Side-chain changes in a minibinder against a SnoaL-like domain-containing protein

The target was a SnoaL-like domain-containing protein: MTGDERTADVEPALRSYGVSVESIDGDDPLDLTYMTAFPGREIHRGEIGRALNALIDRAEADEWDPVRVEGTVVRSPGDVLGTWHAEAEWFEELIRYEISETEFSSRVLETVTHEADAGADPGDSPDDATAGETEPEGDR

The starting minibinder was: SRRLQRKLEETLENIEEELRIVFKDSPRYDEIMREYREFKRAMLRREFRSSREIFEVFLEFFLRMREKYGSRKFLVAMLFIVPLQ

Here is the predicted structure of the unmutated complex.
Amino acid sequence: MTGDERTADVEPALRSYGVSVESIDGDDPLDLTYMTAFPGREIHRGEIGRALNALIDRAEADEWDPVRVEGTVVRSPGDVLGTWHAEAEWFEELIRYEISETEFSSRVLETVTHEADAGADPGDSPDDATAGETEPEGDR
Amino acid sequence: SRRLQRKLEETLENIEEELRIVFKDSPRYDEIMREYREFKRAMLRREFRSSREIFEVFLEFFLRMREKYGSRKFLVAMLFIVPLQ
Repeated sequence: MTGDERTADVEPALRSYGVSVESIDGDDPLDLTYMTAFPGREIHRGEIGRALNALIDRAEADEWDPVRVEGTVVRSPGDVLGTWHAEAEWFEELIRYEISETEFSSRVLETVTHEADAGADPGDSPDDATAGETEPEGDR
Repeated sequence: SRRLQRKLEETLENIEEELRIVFKDSPRYDEIMREYREFKRAMLRREFRSSREIFEVFLEFFLRMREKYGSRKFLVAMLFIVPLQ
């Protein structure tokens, strides 16, 4: 149950789940690039969930044989917001009830890496001069 | 608290949208959305003391939906949206 046709088949499923696929390259790993519908500084977690649900649905229907998935999230072509990934064995373990959905999601979220934006200023003005007026509420 | 209530309301709306997207082609879509909206109304009538309590109630409900409808999509959708930790 392997072949390039399964890679092509996952693109319609991803789009059906609301993932704006820009490209899919290769079939092991599956190199998915998609454009986020939620502009911001951080990867939208819900979109990761949509992508994973589309793939899980295909795997449960025996229409996709899990492979490592590498997700690249862009704001526009060439403007990378960040990446995430999921290992083939995580899908397999989930399907076999060897790990919970909680463990599966935690593993994927731990892989999320945001690209430092070389053209962005820090986005904050540090001219908060109130440091001398109010003592910080120090907590661990 | 008012902050916690607003967070709950926003989360409930975000999850409703995710379910609409993920299950739009399900033959049981209307049944799923009806059950979720009943849960949403019940959550809005209830008082919560922490985000963790909210998460636990979401988890309990979505585990039941997973079992009833036989779909992991419920938990995966919820777990990426409801704040953990």

Every structure and every effect on binding described here was predicted by computation rather than measured.

The first candidate carried Lys73Val/Leu79Trp/Val82Arg, all in the binder's fourth helix. Lys73 had hydrogen-bonded to target Tyr17 and Asn53 and formed a salt bridge with Asp57, Leu79 had rested against target Glu101 and Thr102, and Val82 had grazed target Arg45. What these mutations did to predicted binding, relative to the start, was reduce it greatly. No reliable bound structure emerged, so the loss could not be traced to any one change.

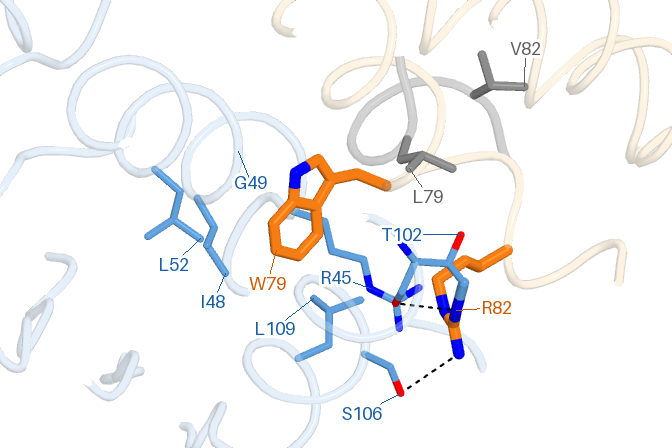
Leu79Trp and Val82Arg near target Arg45, Leu52 and Leu109, with old side chains in gray, new ones in orange and target residues in blue. Throughout, dashed lines are the polar contacts of just the one model drawn; some don't hold up in repeat predictions, and the text doesn't count them.

The starting design remained the current lead and next received Ile21Asp/Val76Met. Ile21, in the first helix, had lain against target Tyr17 and Arg50, and Val76, in the fourth, against target Asn53. The computed binding call was a large loss. The binder could not be placed with confidence, which left open whether the new charge, the longer side chain or their combination was responsible.

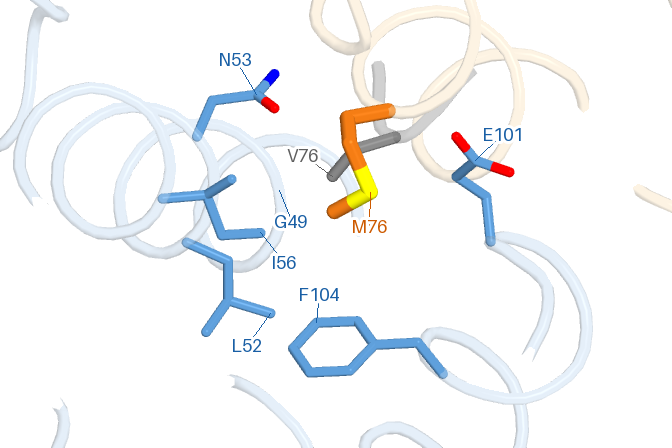
Val76Met among target Gly49, Leu52, Asn53 and Ile56.

Glu18Lys/Ile21Leu/Val76Leu changed the same two positions along with first-helix Glu18, which had formed a salt bridge with target Arg50. Predicted binding was far weaker than that of the current lead, and the complex was poorly defined. A lysine facing an arginine could have been repelled, although the two leucines were not separated from that effect.

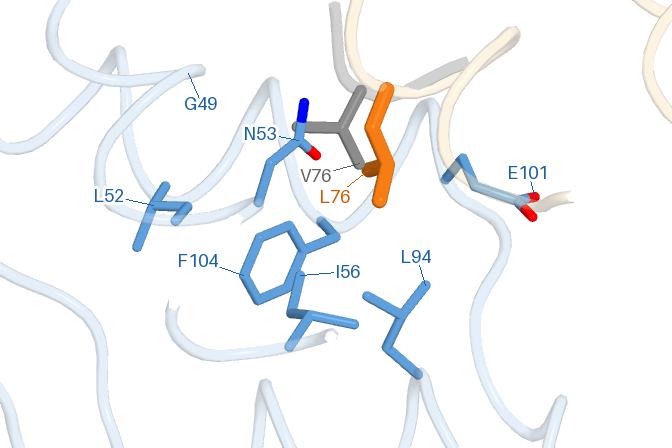
Val76Leu beside target Leu52, Asn53, Ile56 and Phe104.

The next candidate was Ile21Asp/Leu79Phe/Phe80Tyr. Ile21 had touched target Tyr17 and Arg50, and Leu79 target Glu101 and Thr102. Phe80 had occupied a largely nonpolar pocket formed by target Arg45, Ile48, Gly49, Leu52, Ser105, Val108 and Leu109. The effect on modelled binding was to improve it greatly, and this candidate became the current lead.

The binder shifted on the target. Phe79 took over the pocket, Tyr80 hydrogen-bonded to target His44 and the backbone of Gly46, and Asp21 formed a salt bridge with target Arg50. Binder Val22 and Val76 also reached that arginine, and Met78 reached target Glu101, while Lys24 and Lys73 each lost a hydrogen bond. The gain plausibly came from keeping a phenyl ring in the pocket while adding polar contacts beside it, but no mutation could be credited alone.

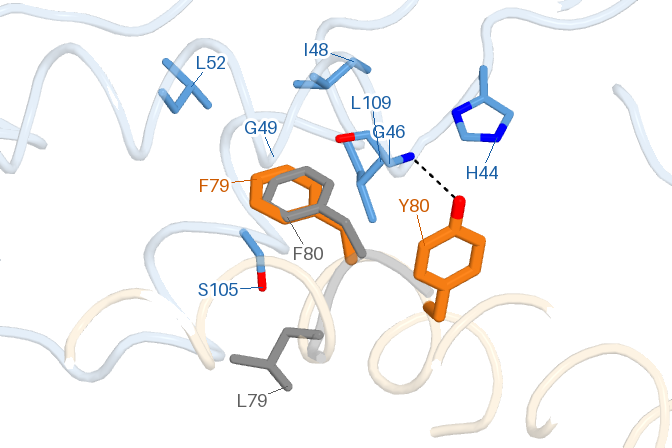
Leu79Phe and Phe80Tyr with target His44, Gly46, Ile48, Leu52 and Leu109.

Arg41Glu/Phe61Tyr altered the binder's second and third helices, at residues that had no lasting contact with the target. The prediction for binding was a loss. Neither new side chain engaged the target, and binder Leu59 gained a contact with target Thr102, so the contacts did not explain the result.

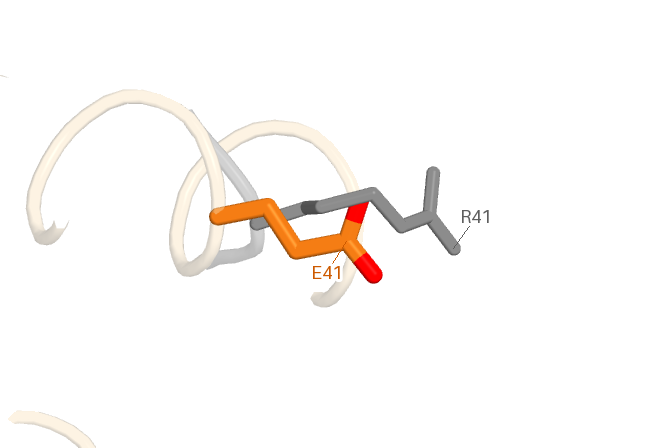
Arg41Glu, with no target residue near enough to be drawn.

Lys73Thr/Val76Asp/Val82Thr returned to the fourth helix. In the current lead, Lys73 leaned on target Tyr17, Val76 on target Gly49 and Arg50, and Val82 on target Thr102 and Ser106. Binding was computed to be far weaker than the lead's, with no dependable arrangement of the two proteins. One possible cost was stripping water from an aspartate pressed against the target helix.

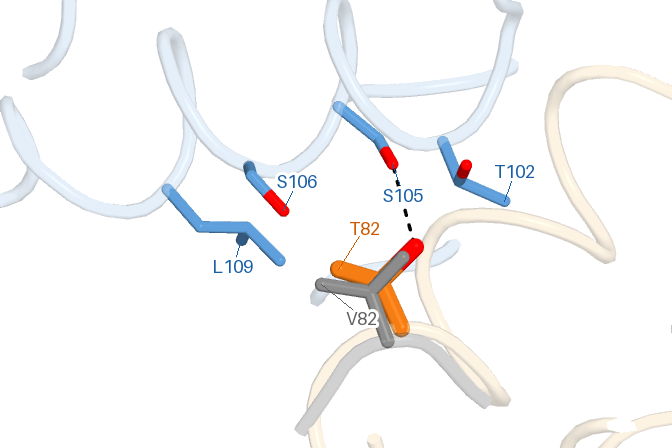
Val82Thr beside target Thr102, Ser105, Ser106 and Leu109.

In Glu18Asp/Leu59Lys/Val76Ala, the original Glu18 had touched target Gly46 and paired with Arg50, third-helix Leu59 had brushed target Thr102, and Val76 had covered target Gly49 and Arg50. Together the mutations sharply reduced predicted binding. Asp18 kept the salt bridge but lost Gly46, Ala76 retained only Gly49, and Lys59 remained marginal. Binder Met78 and Tyr80 also lost some packing. The two shortened side chains may have loosened the fit around target Arg50.

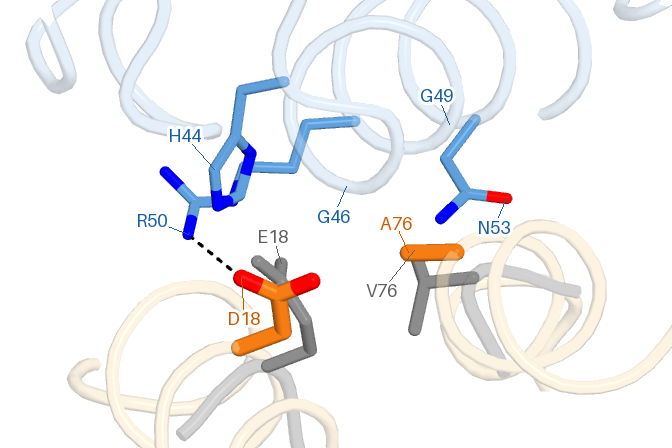
Val76Ala and Glu18Asp around target Gly46, Gly49 and Arg50.

Arg66Ile/Lys73Thr/Val82Gln replaced a third-helix arginine that had paired with target Glu101, along with the lysine on target Tyr17 and the valine on target Thr102 and Ser106. The modelled binding call was a heavy loss. There was no trustworthy complex to inspect. Isoleucine could not have preserved the salt bridge, but its share of the loss was unknown.

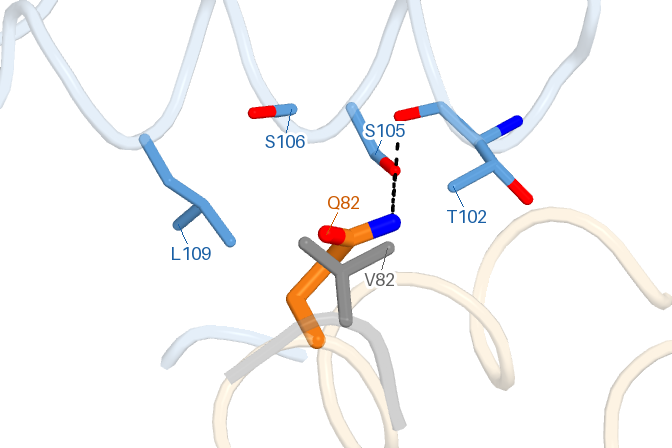
Val82Gln near target Thr102, Ser106 and Leu109.

Glu18Asp/Lys73Thr/Phe79Gln changed the binder's pocket residue together with the glutamate paired with target Arg50 and the lysine resting on target Tyr17. This candidate's expected binding was much weaker than that of the current lead, and its position on the target was uncertain. A polar amide was probably a poor substitute for a phenyl ring among aliphatic side chains, though the other mutations may have contributed.

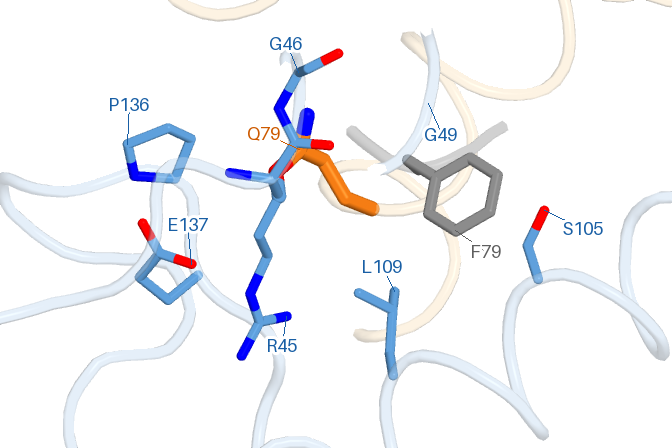
Phe79Gln with target Arg45, Gly49, Ser105 and Leu109.

Arg72Ala was a single mutation in the fourth helix. The arginine had stretched over target Ile56 and Leu94 and formed salt bridges with Glu60 and Glu101. What the mutation did to predicted binding was reduce it severely. Ala72 made only a backbone hydrogen bond to target Asn53. Since nothing else was mutated, the result suggested that this acidic patch called for a long, positively charged side chain.

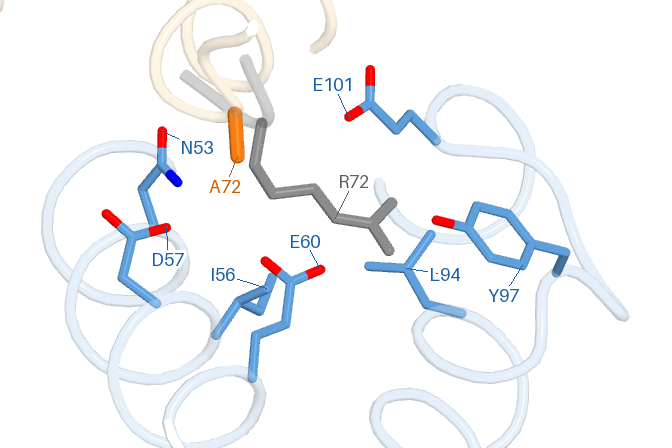
Arg72Ala among target Ile56, Glu60, Leu94 and Glu101.

Glu18Gln/Leu75Ala replaced the glutamate facing target Gly46 and Arg50 and a fourth-helix leucine that had sat against target Asn53 and Glu101. The computed verdict on binding was a large loss. Gln18 still touched Gly46 but offered Arg50 a hydrogen bond in place of a salt bridge. Ala75 kept only Glu101, and binder Met78 came away from target Thr102. Lost charge and lost bulk were both plausible causes.

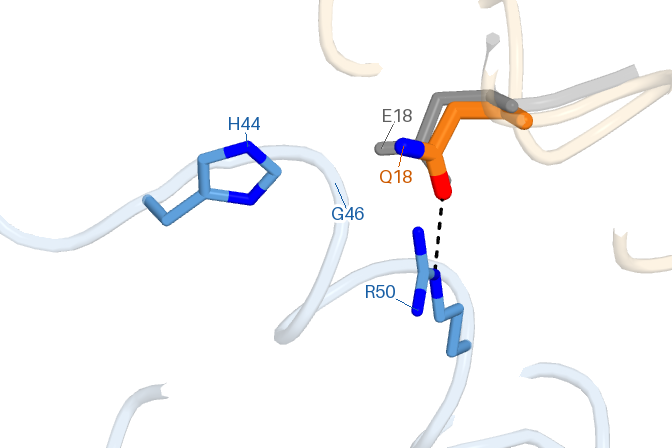
Glu18Gln beside target His44, Gly46 and Arg50.

Val76Lys/Met78Val/Phe79Trp fell within one turn of the fourth helix. Val76 had contacted target Gly49 and Arg50, Met78 target Glu101 and Thr102, and Phe79 the pocket. Modelled binding was far below that of the current lead, and no convincing binding mode appeared. Tryptophan may have been too large for the pocket, or lysine unwelcome beside target Arg50.

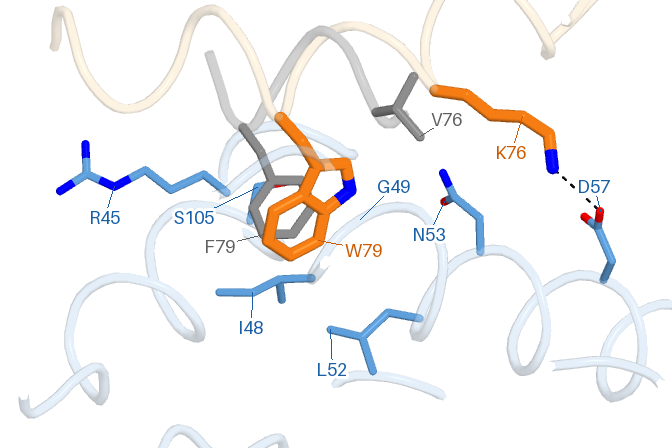
Phe79Trp and Val76Lys near target Ile48, Gly49, Leu52 and Asn53.

The next candidate carried Leu59Arg/Phe79Ala/Pro83Asp. Leu59 had only skimmed target Thr102, Phe79 had filled the pocket, and Pro83 had rested on target Arg45 and Leu109 at its rim. These mutations lowered predicted binding greatly and left the bound geometry unresolved. An emptied pocket was a likely contributor, since alanine's methyl group could replace little of an aromatic ring.

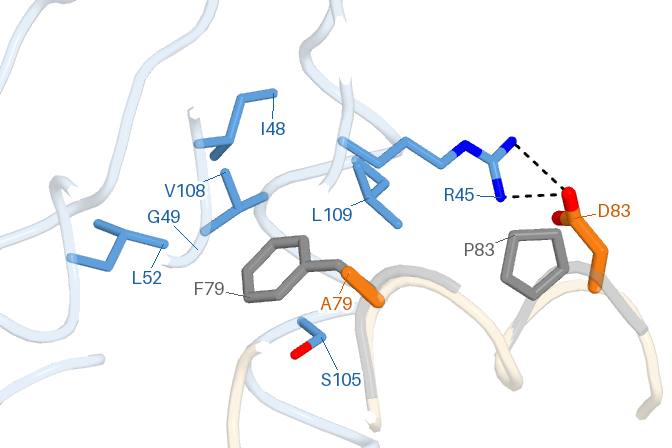
Phe79Ala and Pro83Asp with target Arg45, Ile48, Val108 and Leu109.

Glu18Leu changed only the binder glutamate that had touched target Gly46 and paired with Arg50. The predicted binding call was a large loss. Leu18 lay against both target residues but could form no salt bridge, and binder Arg72 lost its contact with target Ile56. Packing alone appeared insufficient at position 18, which pointed to a role for the negative charge.

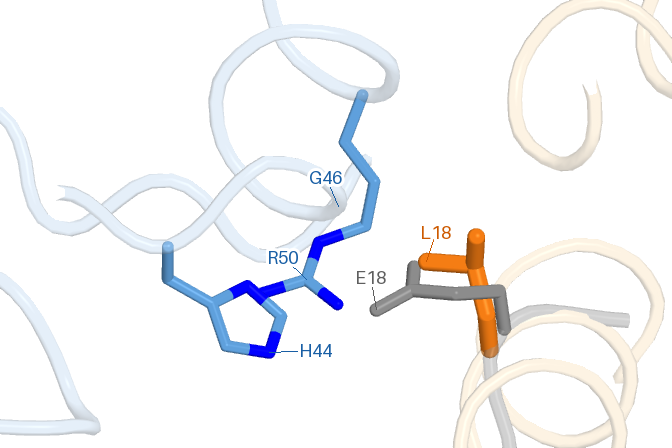
Glu18Leu beside target His44, Gly46 and Arg50.

Glu17Tyr/Met78Tyr introduced two aromatic rings. Binder Glu17, in the first helix, had made no persistent contact, while Met78 had lain across target Glu101 and Thr102. Computed binding was stronger than that of the current lead, and both mutations were carried forward. The binder's new Tyr17 reached Phe38 in a target loop, and Tyr78 kept the methionine's partners. Binder Lys24 and Arg72 gained hydrogen bonds to the backbones of target Ser16 and Ile95, respectively, although Arg72 gave up its salt bridge with Glu101. A wider contact surface may have helped, but neither tyrosine was tested alone.

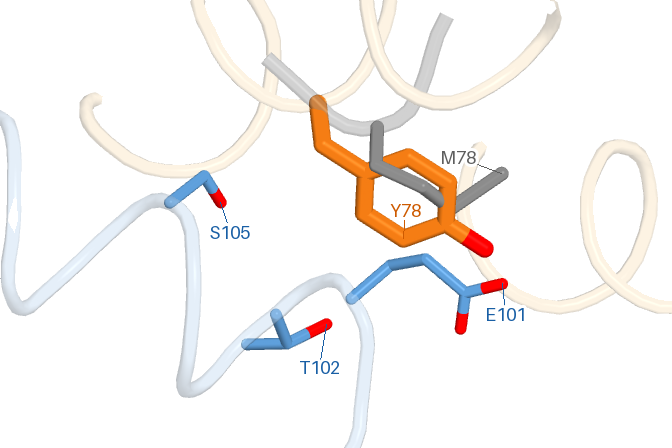
Met78Tyr against target Glu101, Thr102 and Ser105.

Glu18Asp/Leu75Ile/Tyr78Leu was made on this new lead, in which Glu18 met target Gly46 and Arg50, Leu75 met target Asn53, Glu101 and Phe104, and Tyr78 met target Glu101 and Thr102. Its effect was to reduce modelled binding steeply. Asp18 held the salt bridge without touching Gly46, Ile75 kept the same partners, and Leu78 no longer reached Thr102. Shorter reach at positions 18 and 78 was a reasonable, if unproven, explanation.

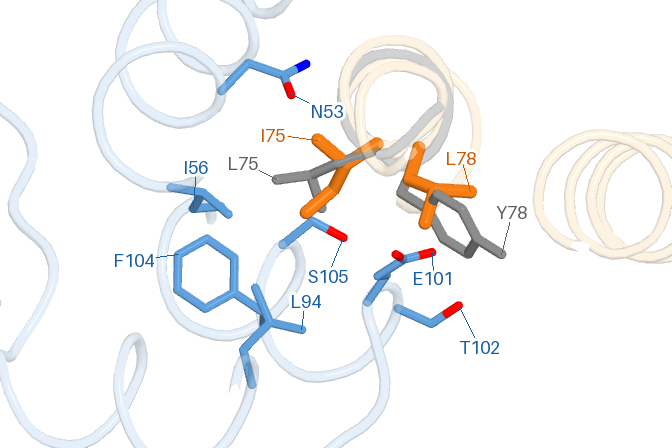
Leu75Ile and Tyr78Leu with target Asn53, Glu101, Thr102 and Phe104.

Asp21Ile exchanged the binder aspartate that had paired with target Arg50 for the residue found there at the start. The computed binding call was a gain, and the candidate became the current lead. Ile21 settled against target Tyr17 and Arg50. Binder Glu18 added packing to its salt bridge with that arginine, and Lys24 and Arg72 gained hydrogen bonds to target Ser16 and Tyr97, respectively. With Glu18 already supplying a countercharge, nonpolar contact with the tyrosine and arginine was probably worth more than a second carboxylate.

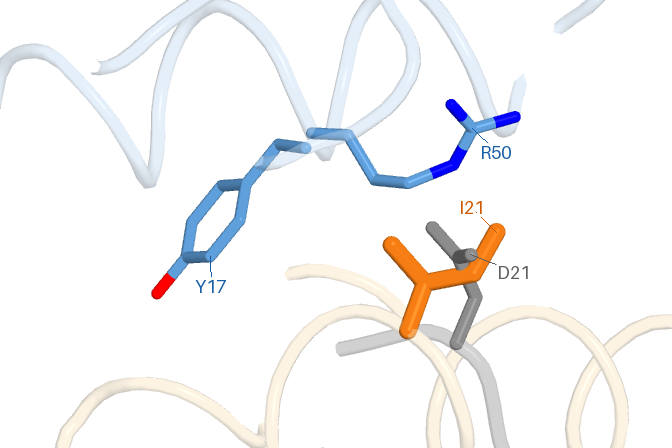
Asp21Ile beside target Tyr17 and Arg50.

Phe79Lys replaced the binder ring lodged among target Ile48, Leu52, Val108 and Leu109. Predicted binding was far weaker than that of the current lead, and no credible complex formed. This single mutation suggested that the pocket could not accept a charge in place of the ring.

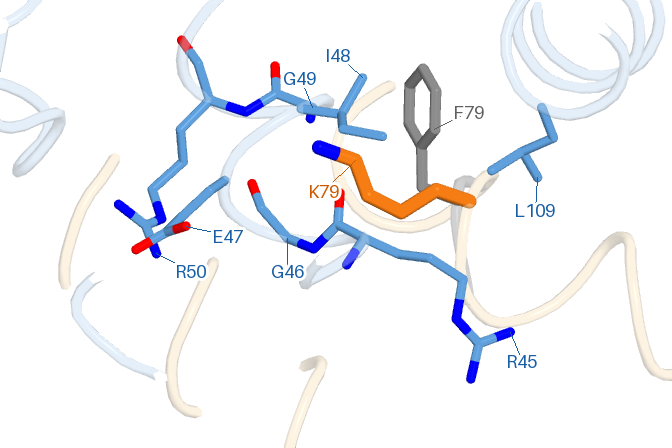
Phe79Lys laid onto the earlier design's pose, with target Arg45, Ile48, Gly49 and Leu109.

Ile21Glu/Arg66Lys/Leu75Tyr replaced the isoleucine on target Tyr17 and Arg50, the arginine that had both packed and paired with target Glu101, and the leucine on target Asn53, Glu101 and Phe104. What these mutations did to predicted binding, relative to the current lead, was reduce it greatly. Glu21 touched target Arg50 but not Tyr17, Lys66 kept only the salt bridge, and binder Lys24 lost its hydrogen bonds to target Ser16. Tyr75 added a contact with target Ile56, which apparently did not offset these losses.

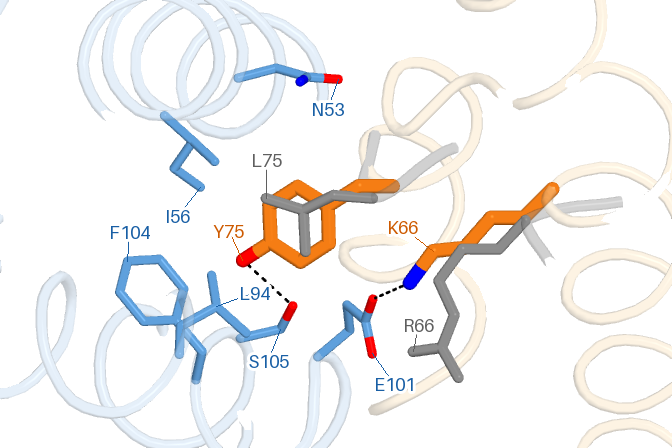
Leu75Tyr and Arg66Lys with target Asn53, Ile56, Glu101 and Phe104.

The best design overall was the Asp21Ile candidate, which differed from the start by Glu17Tyr/Met78Tyr/Leu79Phe/Phe80Tyr and was predicted to bind far better: SRRLQRKLEETLENIEYELRIVFKDSPRYDEIMREYREFKRAMLRREFRSSREIFEVFLEFFLRMREKYGSRKFLVAYFYIVPLQ

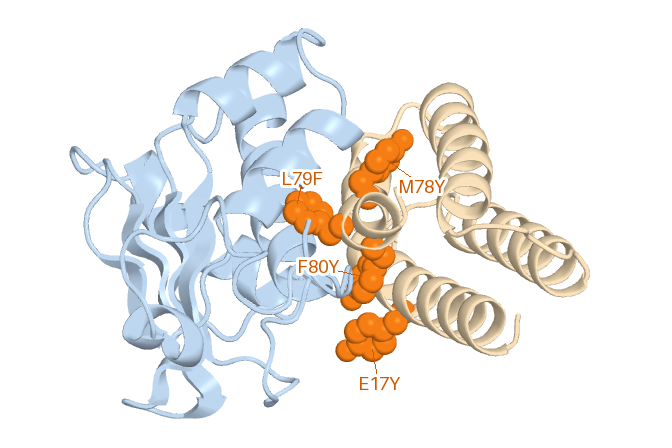
The final complex, with the target in pale blue, the binder in pale orange and side chains that differ from the start as orange spheres.

The predictions favored a binder whose fourth helix placed Phe79 in the target's nonpolar pocket and the long, positive Arg72 beside target Glu60. Leu75, Val76, Tyr78 and Tyr80 supplied the surrounding contacts, and Arg66 paired with target Glu101, although none of these was varied alone. In the first helix, the predictions favored a negative Glu18 opposite target Arg50 and a nonpolar Ile21 against target Tyr17, with the binder's own Tyr17 extending to target Phe38. The changes to avoid were putting a charge in the pocket, truncating Arg72 and removing the charge at position 18. Every combination that replaced Phe79, Val76, Leu75 or Lys73 was also predicted to bind far more weakly.